Scientist: The target is the bacterial RNA polymerase subunit sigma-70.

Target sequence: MLNFQGLYESYAPEVYRFAFWLAGNSSEAEDITSETFVRAWVNSSTIRTETLKAYLFTIARNVFLEQQRKSKRQVALEDVHPDPAPGPDVLVESRLELRRVHRVLQTLPEIDRAAFILRVQHELPYAEIARVLGLSLSSAKVKVHRVRKKLLTTCVEREVS

Starting minibinder sequence: MESEEKARKIKEALRSLARMFKEFQKKFHRGRYALLRKLEEGSDSGDGDESEEEIFERLEALVERFERYARMFRRFFRKLQELQEKMEESERQ

The predicted pose of the binder on its target:
């Protein structure tokens, strides 16, 4: 990683996906992503490639939390509503499951949601998840296990042959 | 703290964004032009694997991708310019 373009092009898809599942909509994900790369570039004198992805996720989470705090200050005037899923296609059952997962994740504490996303979507080792979230290794494992269990009990209500 | 280094990094990022946007515009225009030529050839010959409807769908997708990229570019530019202005005002005081 030598310049801003290389940093952005190498990591933007993963940062955006993390931000999208964390925040629940594309507009916030776009803002979190751009803010993340601005902060990472401007405030870092040295970026190590081995930990860069975890570093970017740490920044993205911090940006999200800051924006949630600002939104709460304005909630008395405006309500926050989850976006509806797009219309169906040939894989209607798969999209309904993703919508249900997305909805359940949005009901969880942010740190539980982030731990699950980092583990399942981004395949980070638990040690890296613990570092990004400021958790012990065992805490990171417990949180991901708890989210998996909750998703199984709320999203696997269909008949199984 | 390291305000001189931050100012330099902001300028580098703005320069990179300008270059990235120029490159993306060129790719967009080449793609759009190629699709429009397919519509012209289709109306003349009627041959091709793609229907006009499929070509229009690809044009719409291309425009949507360009709009998403432009939104991200504007967000970057705005954030960096605001930082640059704050840095310059701080140095004058």
């Amino acid at each position: 990683m030598l310049n801003f373009q290389g940093l952005y092009e190498s990591y933007a898809p993963e940062v955006y996906r993390f931000a999208f599942w964390l925040a629940g909509n594309s507009s916030e994900a776009e803002d979190i992503t751009s803010e993340t790369f601005v902060r990472a570039w401007v405030n870092s004198s040295t970026i190590r490639t081995e930990t860069l992805k975890a570093y970017l996720f740490t920044i993205a989470r911090n940006v999200f939390l800051e924006q949630q705090r600002k939104s709460k200050r304005q909630v008395a005037l405006e309500d926050v509503h989850p976006d509806p899923a797009p219309g169906p296609d040939v894989l209607v059952e798969s999209r309904l499951e993703l919508r249900r997962v997305h909805r359940v994740l949005q009901t969880l504490p942010e740190i539980d949601r982030a731990a699950f996303i980092l583990r399942v979507q981004h395949e980070l080792p638990y040690a890296e998840i613990a570092r990004v979230l400021g958790l012990s290794l065992s805490s990171a494992k417990v949180k991901v296990h708890r989210v998996r269990k909750k998703l199984l009990t709320t999203c696997v209500e269909r008949e199984v042959s | 703290m390291e305000s001189e280094e931050k100012a330099r990094k902001i300028k580098e990022a703005l320069r990179s964004l300008a270059r990235m946007f120029k490159e993306f515009q060129k790719k967009f225009h080449r793609g759009r032009y190629a699709l429009l030529r397919k519509l012209e050839e289709g109306s003349d010959s009627g041959d091709g694997d793609e229907s006009e409807e499929e070509i229009f769908e690809r044009l719409e997708a291309l425009v949507e991708r360009f709009e998403r990229y432009a939104r991200m570019f504007r967000r970057f530019f705005r954030k960096l310019q605001e930082l640059q202005e704050k840095m310059e005002e701080s140095e004058r005081q």

None of these binders has been made or assayed, so all structures and binding effects are predictions.

What happens in the first candidate, with binder substitutions L17->I and R19->Q?

Colleague: In the starting design, our reference, both lie on the binder's first helix: L17 rests against target F4, and R19 grazes target Q5. Predicted affinity is about the same, so neither is kept. I17 still meets F4, while Q19 has no lasting partner. One aliphatic side chain can apparently stand in for another at 17.

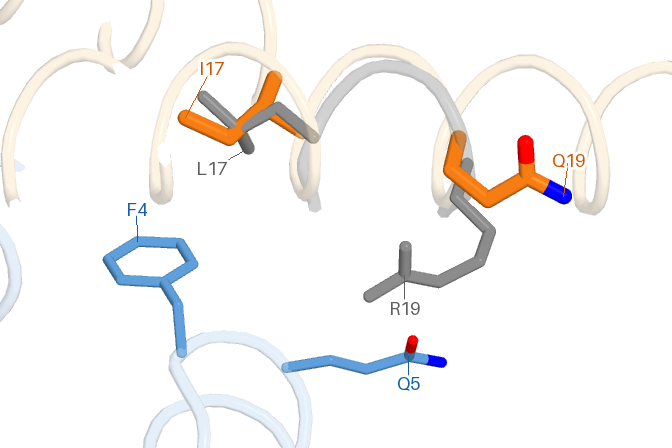
L17->I and R19->Q near target F4 and Q5, with old side chains gray, new ones orange and target residues blue. Throughout, dashed lines are the polar contacts of just the one model drawn; the text goes by what most predictions agree on, which may be fewer bonds.

Scientist: What about K6->Y with M20->F?

Colleague: Binder K6 lies against target V42 and hydrogen-bonds to N43, while binder M20 contacts target Q5 and Y8. The predicted loss is large. The binder cannot be placed reliably, so its new contacts are unknown. Rigid rings may fit poorly where flexible chains sat, but either substitution could be responsible.

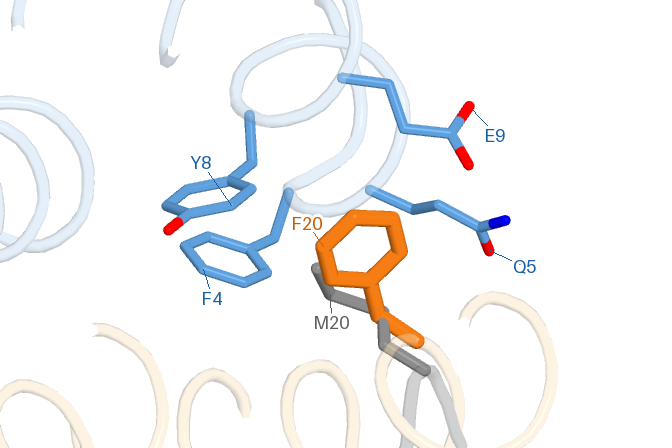
M20->F beside target F4, Q5, Y8 and E9.

Scientist: And E12->A with R19->F?

Colleague: Binder E12 leans on target W41, and R19 brushes target Q5. Predicted binding hardly changes, and the reference stays. A12 only skims W41, and F19 makes similarly faint contact with Q5. The glutamate's contact with the tryptophan seems dispensable.

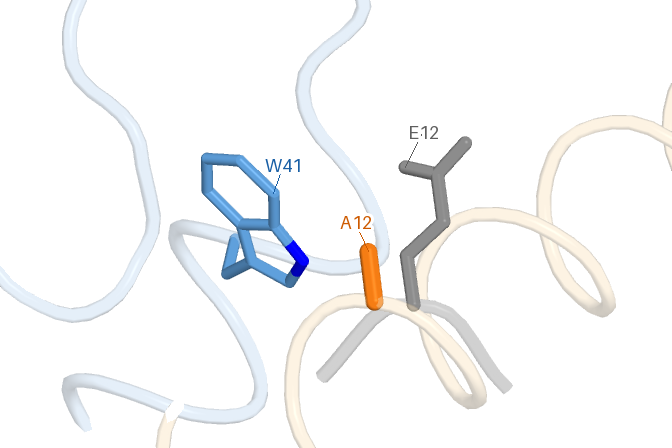
E12->A next to target W41.

Scientist: How does M20->T fare alongside R78->L?

Colleague: Binder M20 spans target Q5 and Y8; R78, on the second helix, has no regular target partner. Predicted affinity is much lower. T20 keeps Q5 but loses Y8. Elsewhere, binder R68 gains target Y16, and binder M72 stops packing against target S34. Short, branched threonine may lack methionine's reach to the aromatic ring, though R78->L could also contribute.

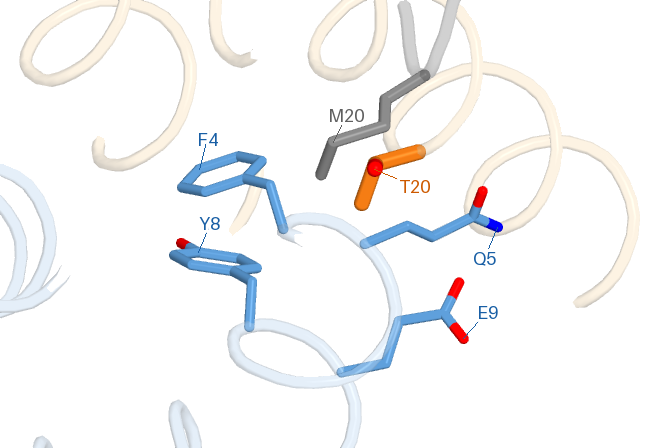
M20->T among target F4, Q5, Y8 and E9.

Scientist: Suppose the substitutions are L17->F and K79->R.

Colleague: Binder L17 touches target F4. Binder K79 forms salt bridges with target D31 and E35 and lies along S34 and E35. Predicted binding is weaker. F17 loses F4, and R79 contacts target E35 and V38 but bridges only to E35. Binder M72 also loses its packing with target S34. Shape may matter as well as charge or hydrophobicity, but the two effects cannot be separated.

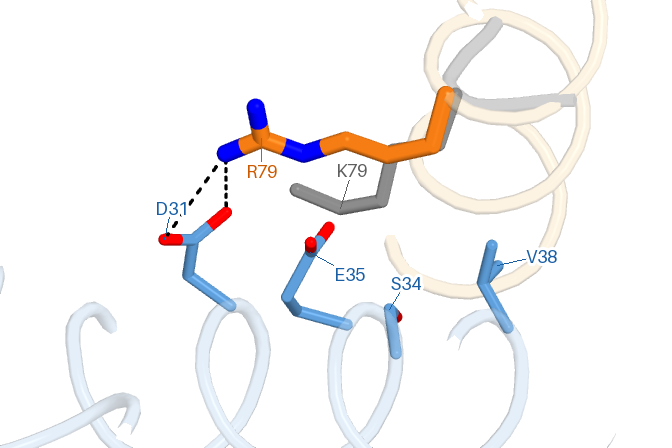
K79->R with target D31, S34, E35 and V38.

Scientist: What do E5->P and K6->E do?

Colleague: Binder E5 just reaches target S45, and K6 engages target V42 and N43. Together they bring a large predicted loss. P5 makes no sustained contact, while E6 loses the N43 hydrogen bond and only grazes V42. Proline may disturb the helix, and glutamate is shorter than lysine and cannot donate that hydrogen bond.

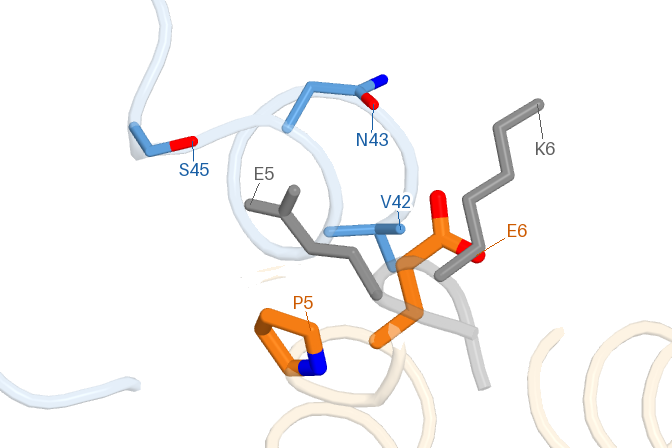
K6->E and E5->P near target V42, N43 and S45.

Scientist: And S16->T paired with F76->N?

Colleague: Binder S16 meets target F4, and binder F76 nestles among target F4, Y8, S34, F37 and V38. Predicted affinity holds about level, leaving the starting design as the reference. T16 touches target F4 and Q5, while N76 retains only S34, now with a hydrogen bond. Among other shifts, binder R19 hydrogen-bonds to target Q5. New polar contacts may offset the missing ring.

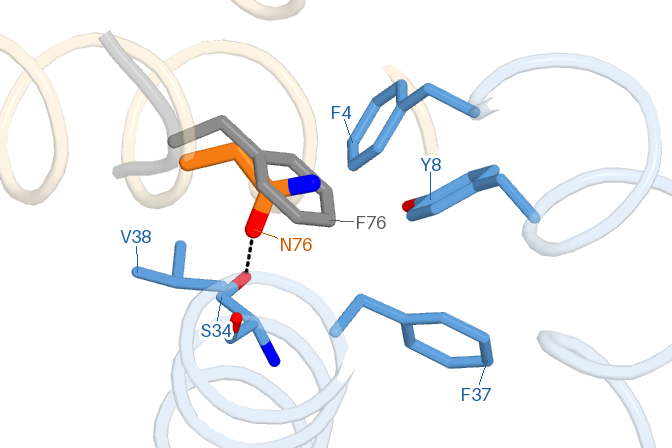
F76->N amid target F4, Y8, S34, F37 and V38.

Scientist: What about R30->E with F76->L?

Colleague: Binder R30 has no persistent target contact, and F76 occupies that largely hydrophobic patch. This is a predicted gain, and the candidate becomes the reference, carrying both substitutions forward. L76 keeps target F4, Y8 and S34, while binder E30 stays off the interface. Binder M20 gains target F4 and binder R68 gains target Y16, although binder E23 now approaches the similarly charged target E9. Smaller leucine may let the helices settle differently, but the charge reversal at 30 could matter too.

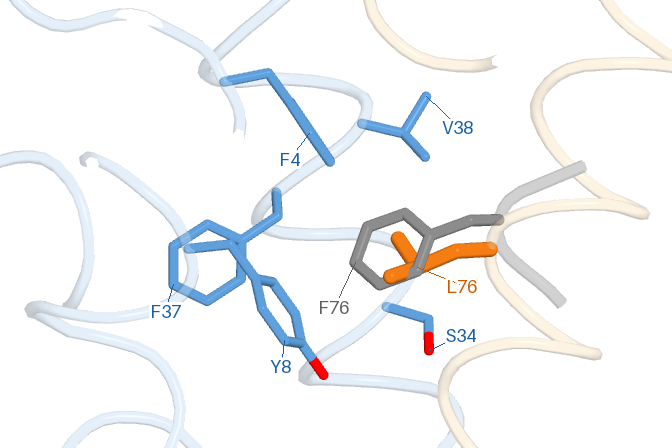
F76->L amid target F4, Y8, S34, F37 and V38.

Scientist: From that reference, what follows from I10->Y and E12->P?

Colleague: Here binder I10 lightly touches target V42, and E12 rests on target W41. Predicted binding is far weaker, with no dependable arrangement of the complex. Proline lacks the backbone hydrogen a helix needs and may distort this one, though the bulky tyrosine could also be at fault.

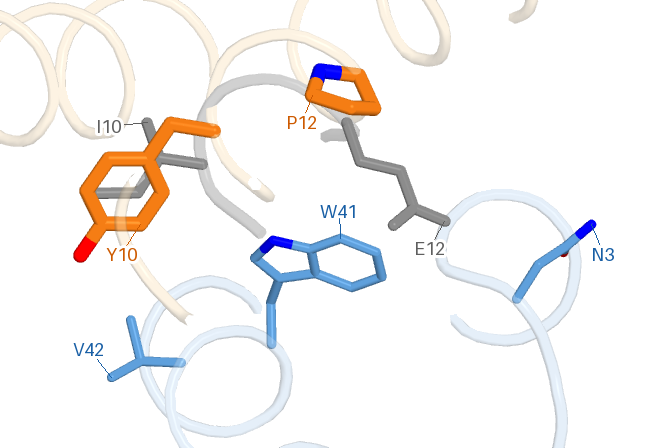
E12->P and I10->Y near target N3, W41 and V42.

Scientist: How about R19->L and L76->Q?

Colleague: Binder R19 skims target Q5, and L76 contacts target F4, Y8 and S34. There is no clear predicted gain or loss, so neither is retained. L19 has no stable partner. Q76 lies against Y8 and S34 and hydrogen-bonds to the S34 backbone. Other contacts rearrange, with binder M72 leaving target E30 and T33. As with asparagine, bonding to S34 may make a polar residue acceptable at 76.

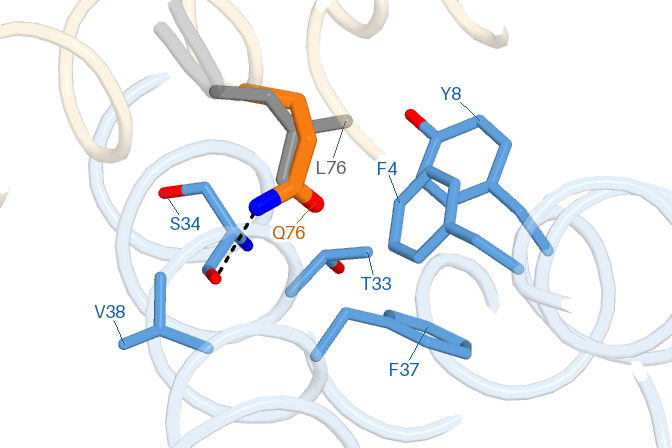
L76->Q with target F4, Y8, T33, S34, F37 and V38.

Scientist: And E12->D together with R75->K?

Colleague: Binder E12 contacts target W41. Binder R75 hydrogen-bonds to target S27 and lies across target E30 and D31, forming salt bridges with them. Predicted affinity is essentially unchanged, and the reference stands. D12 loses W41, while K75 still touches E30 and D31 but lacks the salt bridges and hydrogen bond. The contacts do not explain why this costs so little.

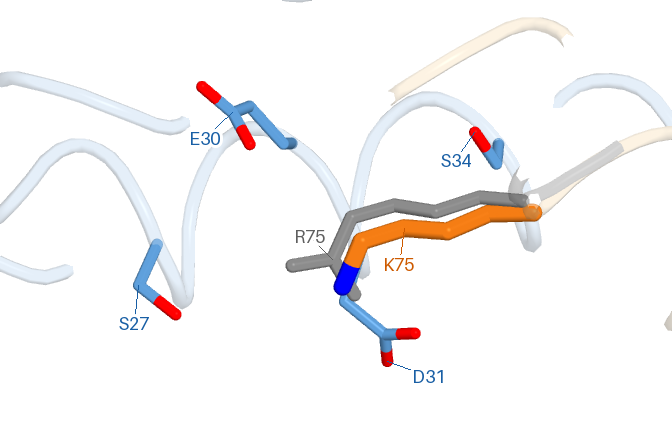
R75->K facing target S27, E30, D31 and S34.

Scientist: What comes of K9->Y with R71->E?

Colleague: Binder K9 lies along target W41 and hydrogen-bonds to its backbone and to target S44. Binder R71 forms a salt bridge with target E30. Predicted affinity falls sharply. Y9 keeps its packing and its own backbone's bond to W41, but lysine's side-chain hydrogen bonds disappear. E71 puts a negative charge beside target E30. Repulsion and lost hydrogen bonds are both plausible causes.

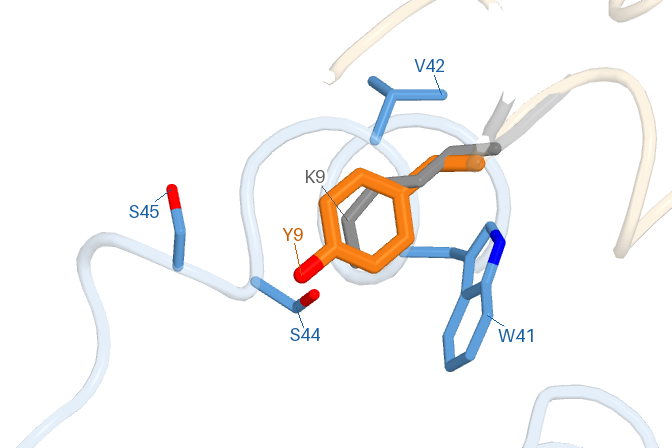
K9->Y beside target W41, V42, S44 and S45.

Scientist: What about E64->K and L80->I?

Colleague: Binder E64 makes no consistent target contact, and L80 sits against target V38. The result is a predicted loss. K64 remains unengaged and I80 still meets V38, so the immediate contacts offer no explanation. However, binder R68 and M72 lose target Y16, and binder K79 loses V38, suggesting that the second helix sits less snugly.

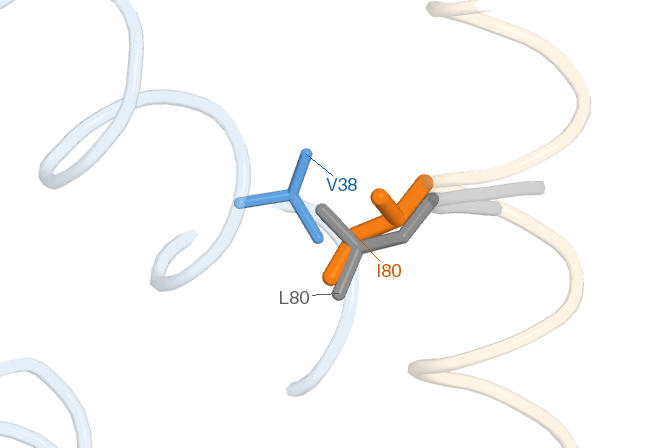
L80->I next to target V38.

Scientist: And if F73->Y accompanies R75->K?

Colleague: Binder F73 presses against target Y8, while R75 engages target S27, E30 and D31. Predicted binding is much weaker, and no trustworthy placement emerges. Because R75->K is tolerated alongside E12->D, suspicion falls on tyrosine's added hydroxyl, which may lack room or a partner. An effect of the combination remains possible.

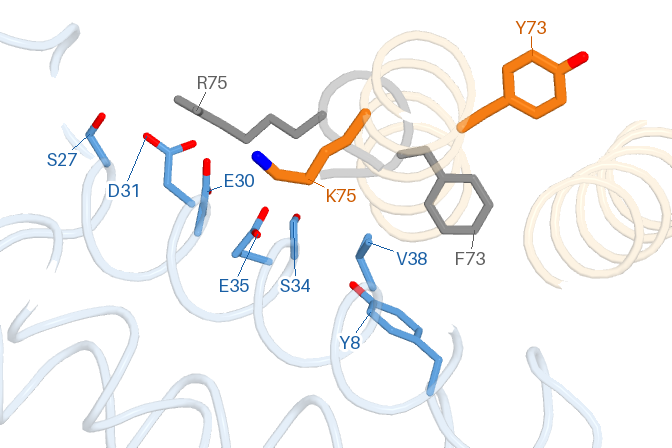
R75->K and F73->Y with target residues including Y8, S27, E30 and D31.

Scientist: How do E5->A and L83->S fare?

Colleague: Binder E5 brushes target S45, and L83 covers target V42. A large predicted loss follows. Neither new residue holds a target contact, and the binder shifts: its E12 leaves target W41 and its M20 leaves target F4, while its M72 moves onto target F4 and Y8. Small, polar serine may remove a hydrophobic anchor, although its effect is not isolated.

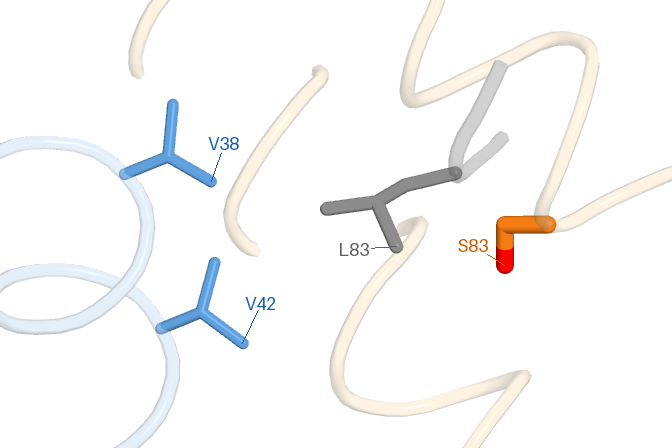
L83->S near target V38 and V42.

Scientist: What happens with R71->Q and M72->Q?

Colleague: Binder R71 pairs with target E30. Binder M72 contacts target Y16, E30 and T33, and its backbone hydrogen-bonds to target S34. Predicted affinity is lower. Q71 disengages, Q72 hydrogen-bonds to target Y8 instead, and binder M20 loses target F4 and Y8. The new bond probably cannot replace both the salt bridge and methionine's nonpolar contacts.

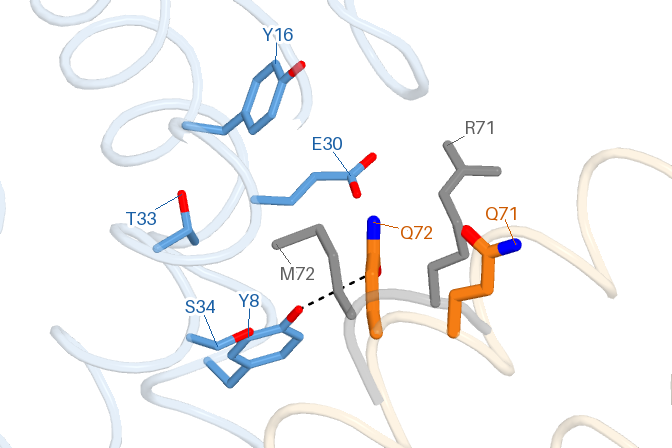
M72->Q and R71->Q with target Y8, Y16, E30, T33 and S34.

Scientist: And E23->S with R68->I?

Colleague: Binder E23 hydrogen-bonds to target Q5 and sits near target E9, another acid; binder R68 rests on target Y16. Predicted binding is stronger, so both substitutions enter the reference. S23 only grazes E9, and I68 contacts target Y16 and E30. Binder Y69 gains target P13, while binder L17 loses target F4. Relief of charge repulsion, a better hydrophobic fit against Y16, or both could account for it.

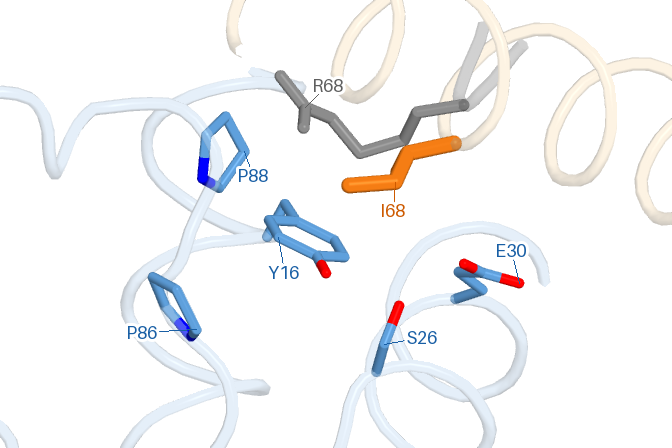
R68->I among target Y16, S26, E30, P86 and P88.

Scientist: Which design comes out best overall?

Colleague: That candidate, which carries E23->S, R30->E, R68->I and F76->L. Its predicted affinity is higher than the starting design's, and its interface is modelled with confidence.

Final sequence: MESEEKARKIKEALRSLARMFKSFQKKFHEGRYALLRKLEEGSDSGDGDESEEEIFERLEALVERFEIYARMFRRLFRKLQELQEKMEESERQ

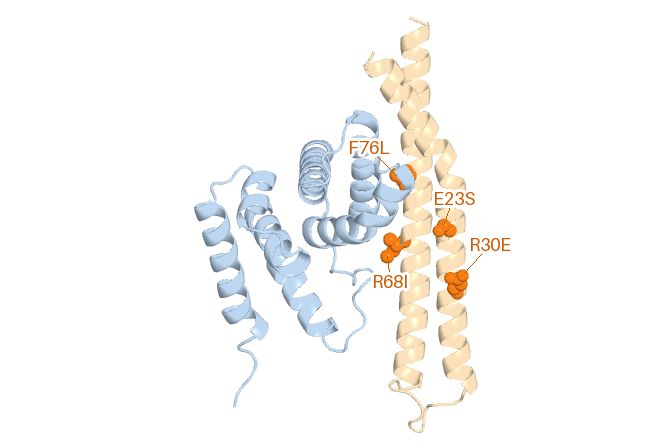
The final complex, with the target pale blue, the binder pale orange and side chains that differ from the start as orange spheres.

Scientist: So what does this target want from a binder?

Colleague: The predictions favor two helices that combine nonpolar contacts with positive charges facing the target's acids. Since substitutions come in pairs, the preferences at single positions are inferences.

Around target F4 and Y8, they favor flexible methionine at binder position 20, phenylalanine at 73 and leucine at 76, where an amide bonding to target S34 is also tolerated. Hydrophobic binder I68 and M72 cover target Y16, and binder L80 and L83 cover target V38 and V42. Lysines at binder positions 6 and 9 supply reach and hydrogen bonds along target W41 to S44. Binder R71, R75 and K79 complement target E30, D31 and E35, and lysine can serve at 75. Binder position 19 is permissive, and 12 accepts alanine or aspartate.

The predictions argue against acidic side chains near target E9 or E30 or at binder position 6, and against proline in the first helix. They also disfavor designs with aromatic replacements at binder positions 6, 9, 10, 17 or 20, a hydroxyl added at 73, or polar replacements at 20, 72 and 83. Even the conservative K79->R and L80->I occur in candidates with weaker predicted binding, so side-chain shape deserves as much attention as chemical class.